Q: How can a binder grip a protein surface where charged side chains lie among greasy and aromatic ones?

A: It has to cover the nonpolar parts without stranding charges away from water or a partner. Here the target is a DUF167 domain-containing protein from Sulfurimonas sp., and the binder is a nanobody. All structures and binding changes come from a computer model's assessment of predicted interfaces, not from measurement.

Q: The target sequence is: MKAKNLKHLFYEWQGDILVLNILGTPAAKRDVVGKVKGNQLKVSVKAQPVAGRATDYMVAFLAKEFGIKISDFEVVYGRESIHKQLRIKAPKKLPKEIKYE

The starting nanobody, numbered sequentially rather than by an antibody scheme, is: QVQLQESGGGLVQAGGSLRLSCTTSGLISRILIVSWFRQAPGEEREFVGAIIIEVEYTDYADSVKGRFTISRDNAKNTFYLQMNSLKTEDTAVYYCAAGFNLARIIGGRPNYWGQGTQVTVSS

In silico complex, binder last:
């Protein structure tokens, strides 16, 4: 099954893996998990967008927010783009907009 | 271009505590991650824990979680490993390490290593 209600949500569960679409804002004043915009969750980070540094920083920030290890993240695409997709293994904390399945 | 120097190792009895320091110098503004590794005689070097600078995210090996804590002194670019409830199996040479990206730290290949400091826990 290639798509599950394509583009209805900014996330999808694949077993205990959370697949999450991100709209990133590097070089921001604060690290923040923002609002949902369309099919993406806005995430701002202070790190500069140089050679994947902002993405590495964002993974660390989200690991803290989701209560898991940085090794539980995979950047599926968008390492050097503001449009990113992450695979997140068994997150312990979630934004309230995300439902467990 | 980044130098790391560990200090604070020594002999301590089981159940005791010890604090290691890692002083960083050189081109330290580009360091994203500081981590600690350890190596016991005849063993492979193993990950102990890491801190992601500015996010203040920390992660620890299961064997030390709840007993060891990594912290930072921003004023002096010094990182600490506080080791509590020490066990004889914590005996090892402890290394401070630094990296510019997550892949190198996760892969056990930091960009820079310190010289190591010996910690010996006696029963």
């Amino acid at each position: 099954m290639k798509a599950k209600n394509l583009k209805h949500l900014f996330y999808e569960w694949q077993g205990d893996i959370l697949v999450l679409n991100i709209l990133g804002t590097p070089a921001a004043k604060r690290d923040v998990v923002g609002k949902v915009k369309g099919n993406q969750l806005k995430v701002s980070v202070k790190a500069q967008p140089v050679a994947g540094r902002a993405t590495d920083y964002m993974v660390a920030f989200l690991a803290k927010e989701f209560g898991i290890k940085i090794s539980d993240f995979e950047v599926v695409y968008g390492r050097e783009s503001i449009h990113k997709q992450l695979r997140i293994k068994a997150p312990k904390k979630l934004p309230k907009e995300i439902k467990y399945e | 271009q980044v130098q790391l120097q560990e200090s604070g190792g020594g002999l301590v009895q089981a159940g005791g505590s010890l604090r290691l320091s890692c002083t960083t110098s050189g081109l330290i503004s580009r360091i994203l991650i500081v981590s600690w590794f350890r190596q016991a005689p005849g063993e492979e070097r193993e990950f102990v824990g890491a801190i992601i600078i500015e996010v203040e995210y920390t992660d620890y090996a299961d064997s030390v979680k709840g007993r060891f804590t990594i912290s930072r002194d921003n004023a002096k670019n010094t990182f600490y490993l506080q080791m509590n409830s020490l066990k004889t199996e914590d005996t090892a040479v402890y290394y401070c390490a630094a990296g510019f990206n997550l892949a190198r730290i996760i892969g056990g290949r930091p960009n820079y290593w310190g010289q190591g400091t010996q910690v010996t826990v006696s029963s």

Does E54→D/Y57→W, in the binder's CDR2, bring about stronger predicted binding?

A: No, predicted binding weakens. The acid shortens and the ring grows, but neither design has a reliable pose, so no contacts explain the loss. The start remains the incumbent, the best design so far.

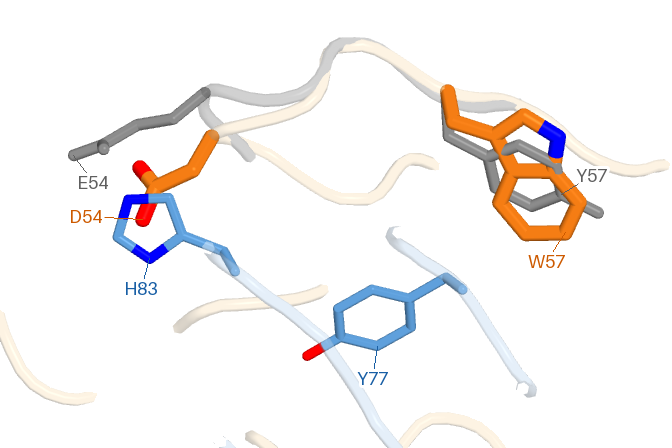
E54→D/Y57→W near target Y77 and H83, with the old binder laid onto the new pose; old side chains are gray, new ones orange and target residues blue. These views use one predicted model apiece and draw its polar contacts as dashes; the discussion ignores those that don't recur across predictions.

Q: Is predicted binding gained or reduced with L32→F in CDR1?

A: Gained, and this becomes the incumbent. A credible pose emerges, with F32 against target R53, D56 and Y57. A flat ring plausibly suits the arginine and tyrosine better than branched leucine does.

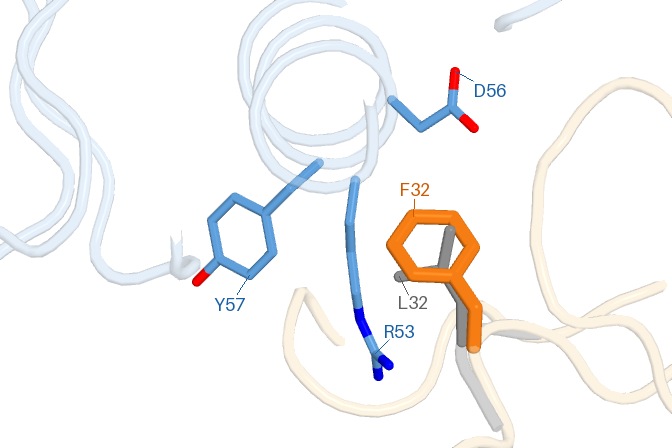
L32→F with target R53, D56 and Y57.

Q: Would swapping the incumbent for the Y57→V variant improve our hit?

A: No, a large setback is predicted. Binder Y57 lies against target A63, K64, K69 and I70 and hydrogen-bonds to the I70 backbone. Valine has less reach and no hydroxyl, and in this context the pose becomes uncertain.

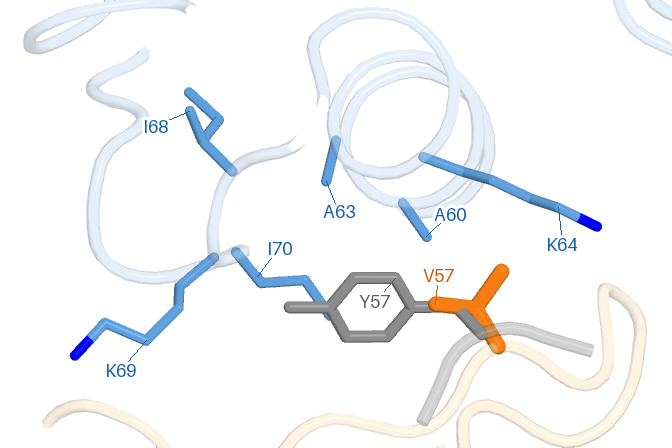
Y57→V with target A60, A63, K64, I68, K69 and I70.

Q: Is V55→L, in CDR2, an upgrade or a downgrade?

A: Neither; the prediction is a sideways move, and the incumbent stays. Both side chains meet target Y57, A60 and F61. Binder D59 gains a hydrogen bond to the target's I70 backbone as binder Y57 loses its own, and D59's salt bridge with target K69 disappears.

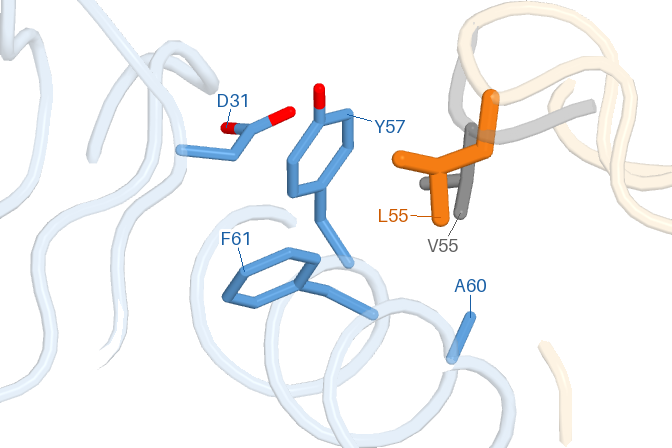
V55→L with target D31, Y57, A60 and F61.

Q: Is the F32→S/Y57→R variant predicted to bind less well than the incumbent?

A: Yes, much weaker binding is predicted, with no dependable pose. Two contacting rings go at once: serine covers little, and arginine brings positive charge toward target K64 and K69. Either could be responsible.

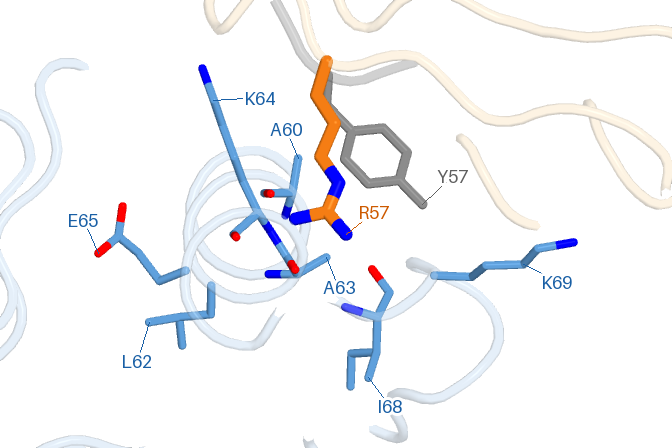
Y57→R near target A60, A63, K64 and K69, with the variant laid onto the earlier design's pose.

Q: Which direction does modelled binding move with F32→W/E54→Q?

A: Sharply downward, and the pose is unresolved. Tryptophan may be too bulky for phenylalanine's place, while glutamine removes the charge from a residue touching target Y57. Their effects cannot be separated.

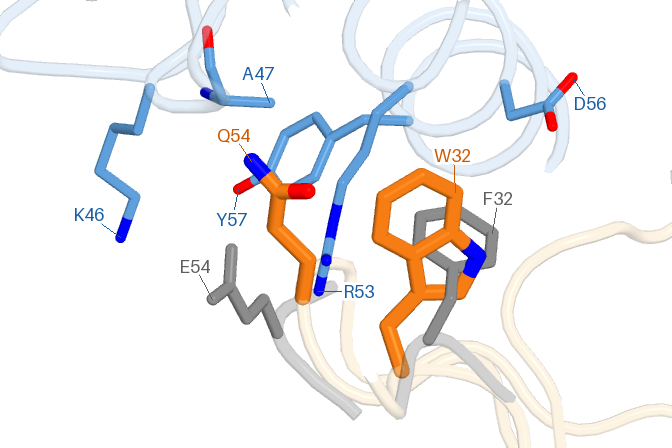
F32→W/E54→Q near target R53, D56 and Y57, with the variant laid onto the earlier design's pose.

Q: Does V55→I/E56→A strengthen predicted binding?

A: No, it weakens, and no clear pose remains. Binder V55 sits on target Y57, A60 and F61, whereas binder E56 only grazes K64. Isoleucine's shape or the missing acid might matter, but the contacts do not say which.

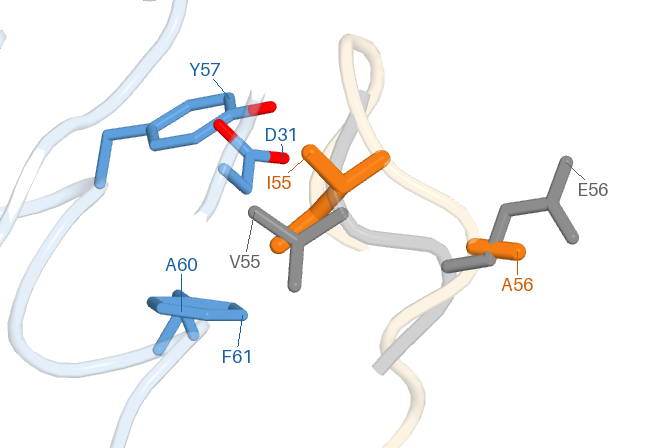
V55→I/E56→A with target D31, Y57, A60 and F61.

Q: Is computed binding gained or reduced with I106→F in CDR3?

A: Gained, so F106 joins F32 in the incumbent. Both the old and new side chains contact target I70, and the broader ring may cover it better. Elsewhere, binder E54 gains a salt bridge with target R53, while binder I31 loses its backbone hydrogen bond to R53 and binder D59 its bridge with target K69.

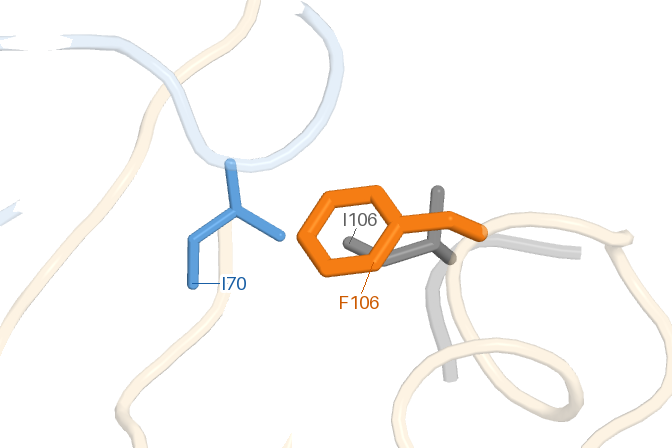
I106→F with target I70.

Q: Would replacing the incumbent with the E54→N variant improve matters?

A: No, the model predicts a major setback and no trustworthy pose. Binder E54 pairs with target R53 and rests on target Y57. Asparagine is shorter and neutral, so reach, charge or both probably matter.

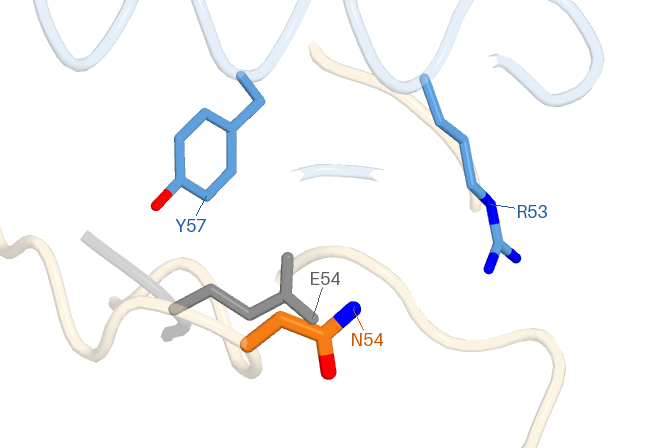
E54→N with target R53 and Y57.

Q: Is V55→A/Y57→P an upgrade or a downgrade?

A: A steep predicted downgrade, without a settled pose. Alanine offers less surface to target Y57 and A60. Proline replaces a ring that contacts target A63, K64 and I70 and now hydrogen-bonds to the I68 backbone; it may also distort the binder's backbone.

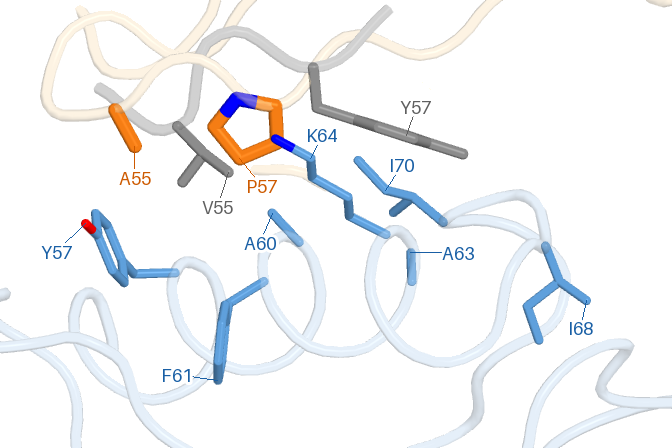
V55→A/Y57→P with target Y57, A60, F61, A63, K64, I68 and I70.

Q: Is the S29→R/I52→M variant expected to bind less well?

A: Yes, far weaker binding is expected, and the pose is in doubt. Binder S29 in CDR1 brushes target R53, which could repel an arginine. Binder I52 in CDR2 contacts target A60 and I70, where a longer methionine might fit poorly. Neither explanation is tested alone.

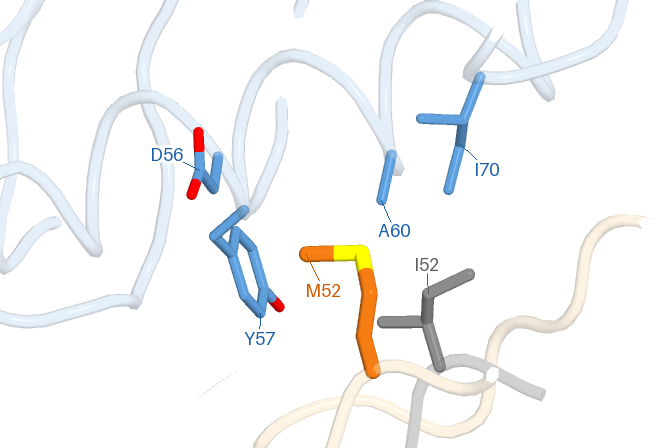
I52→M with target D56, Y57, A60 and I70.

Q: Which way does predicted binding move with E56→Q/Y57→P?

A: Far downward, again with no convincing pose. Binder E56 has only a glancing contact with target K64, while binder Y57 is well engaged. Proline appears in both this loss and an earlier one, making it the likelier cause, though it is never isolated.

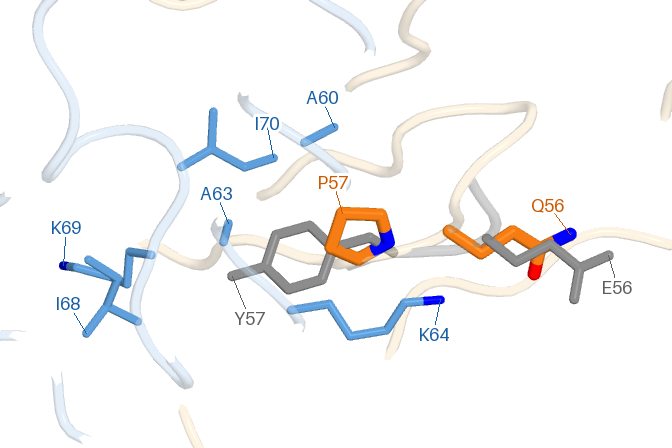
E56→Q/Y57→P with target A60, A63, K64, I68, K69 and I70.

Q: Does V55→L/Y57→V bring about stronger predicted binding?

A: Yes, and both substitutions enter the incumbent. Binder L55 reaches target F61 as well as Y57 and A60. Binder V57 keeps only the contact with target K64, and binder D59 settles against target I70. The salt bridge from binder E54 to target R53 is lost, so it is evidently dispensable here.

Separately, before F106 is present, these substitutions come out neutral and strongly harmful, respectively. Perhaps the longer leucine compensates for the smaller neighbor, or F106 changes what CDR2 needs.

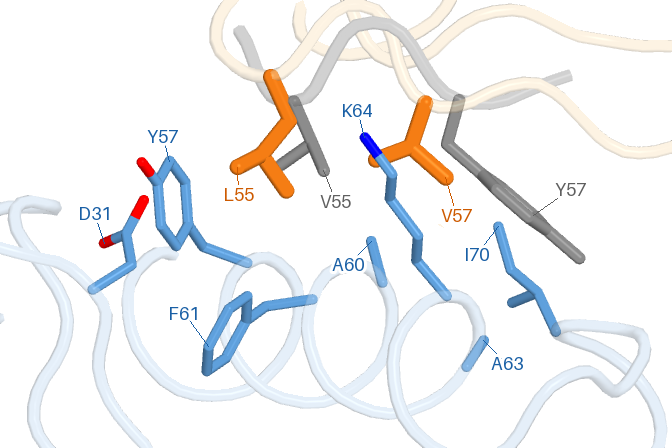
V55→L/Y57→V with target Y57, A60, F61, A63, K64 and I70.

Q: Is modelled binding gained or reduced with S29→Y/L55→V?

A: Reduced. Binder position 29 only skims target R53 with either side chain. Valine at 55 keeps target Y57 and F61 but gives up A60, which binder V57 picks up. That suggests leucine fills this patch better beside V57, although the new tyrosine could contribute to the loss.

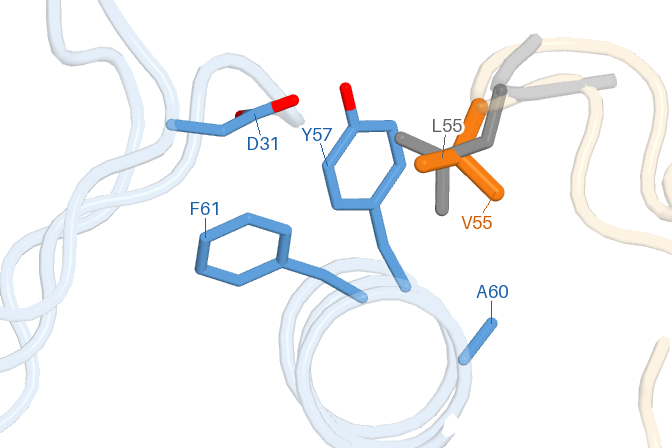
L55→V with target D31, Y57, A60 and F61.

Q: Would exchanging the incumbent for V34→I/I52→V improve our hit?

A: Yes, an improvement is predicted, and both are kept. Binder position 34, in CDR1, has no lasting target contact before or after. Binder V52 keeps target A60 but releases I70, which binder V57 now touches. A subtle repacking is plausible, but neither substitution can take the credit alone.

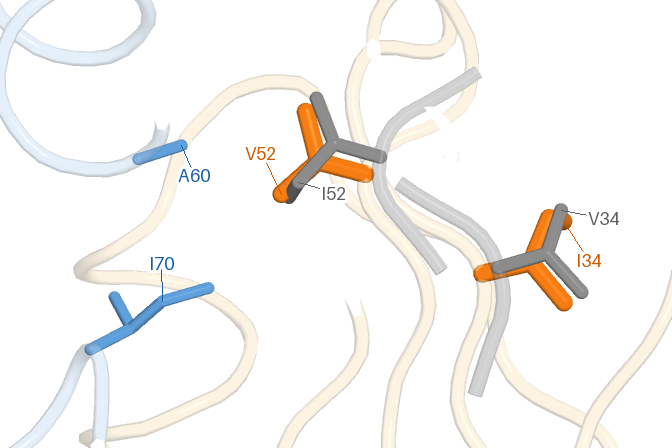
V34→I/I52→V with target A60 and I70.

Q: Is D59→Y, in CDR2, an upgrade or a downgrade?

A: A large predicted downgrade, leaving no reliable pose. Binder D59 lies against target K69 and I70 and hydrogen-bonds to the backbone of I70 and S71. A compact carboxylate suits backbone NH groups, and a bulky tyrosine probably cannot reproduce that geometry.

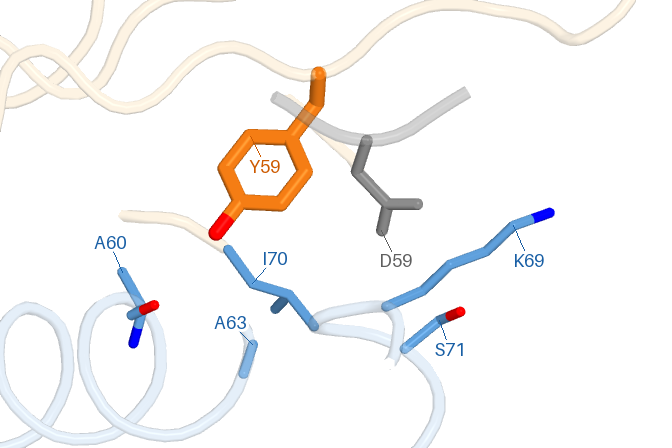
D59→Y with target A60, A63, K69, I70 and S71.

Q: Which design comes out best overall?

A: The one carrying L32→F/V34→I/I52→V/V55→L/Y57→V/I106→F. Its predicted binding is far better than the start's, with moderate confidence in the interface.

Its sequence is: QVQLQESGGGLVQAGGSLRLSCTTSGLISRIFIISWFRQAPGEEREFVGAIVIELEVTDYADSVKGRFTISRDNAKNTFYLQMNSLKTEDTAVYYCAAGFNLARIFGGRPNYWGQGTQVTVSS

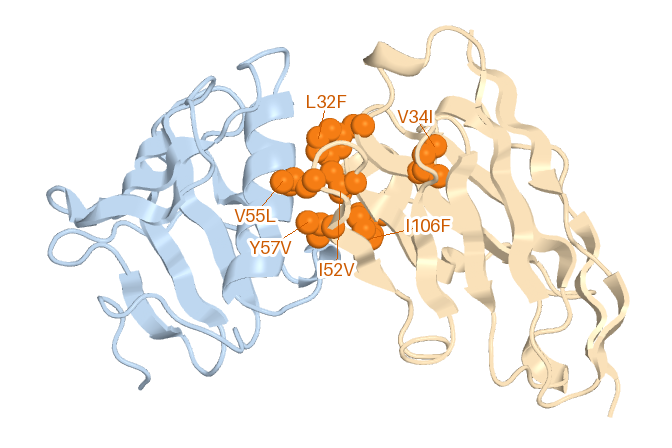
The final complex, with the target pale blue, the binder pale orange and side chains that differ from the start as orange spheres.

Q: What does this target want from a binder?

A: The predictions favor nonpolar coverage of its helical surface. Phenylalanine at binder position 32 covers target R53, D56 and Y57, and another at 106 covers target I70 and S71; each improves predicted binding as a single substitution. In CDR2, aliphatic residues work as a set: V52 on target A60, L55 on target Y57, A60 and F61, and V57 on target K64 and I70.

They also favor keeping glutamate at binder 54, beside target Y57, and aspartate at binder 59, against the target's I70 and S71 backbone. Binder D62 pairs with target K69, and binder L102 contacts target D56, V59 and I70, with a backbone hydrogen bond to D56, though neither position is varied.

The clearest things to avoid are asparagine at binder 54, tyrosine at 59 and valine at 57 without its supporting substitutions. Proline or arginine at 57 and serine or tryptophan at 32 also look unfavorable, but appear only in paired changes.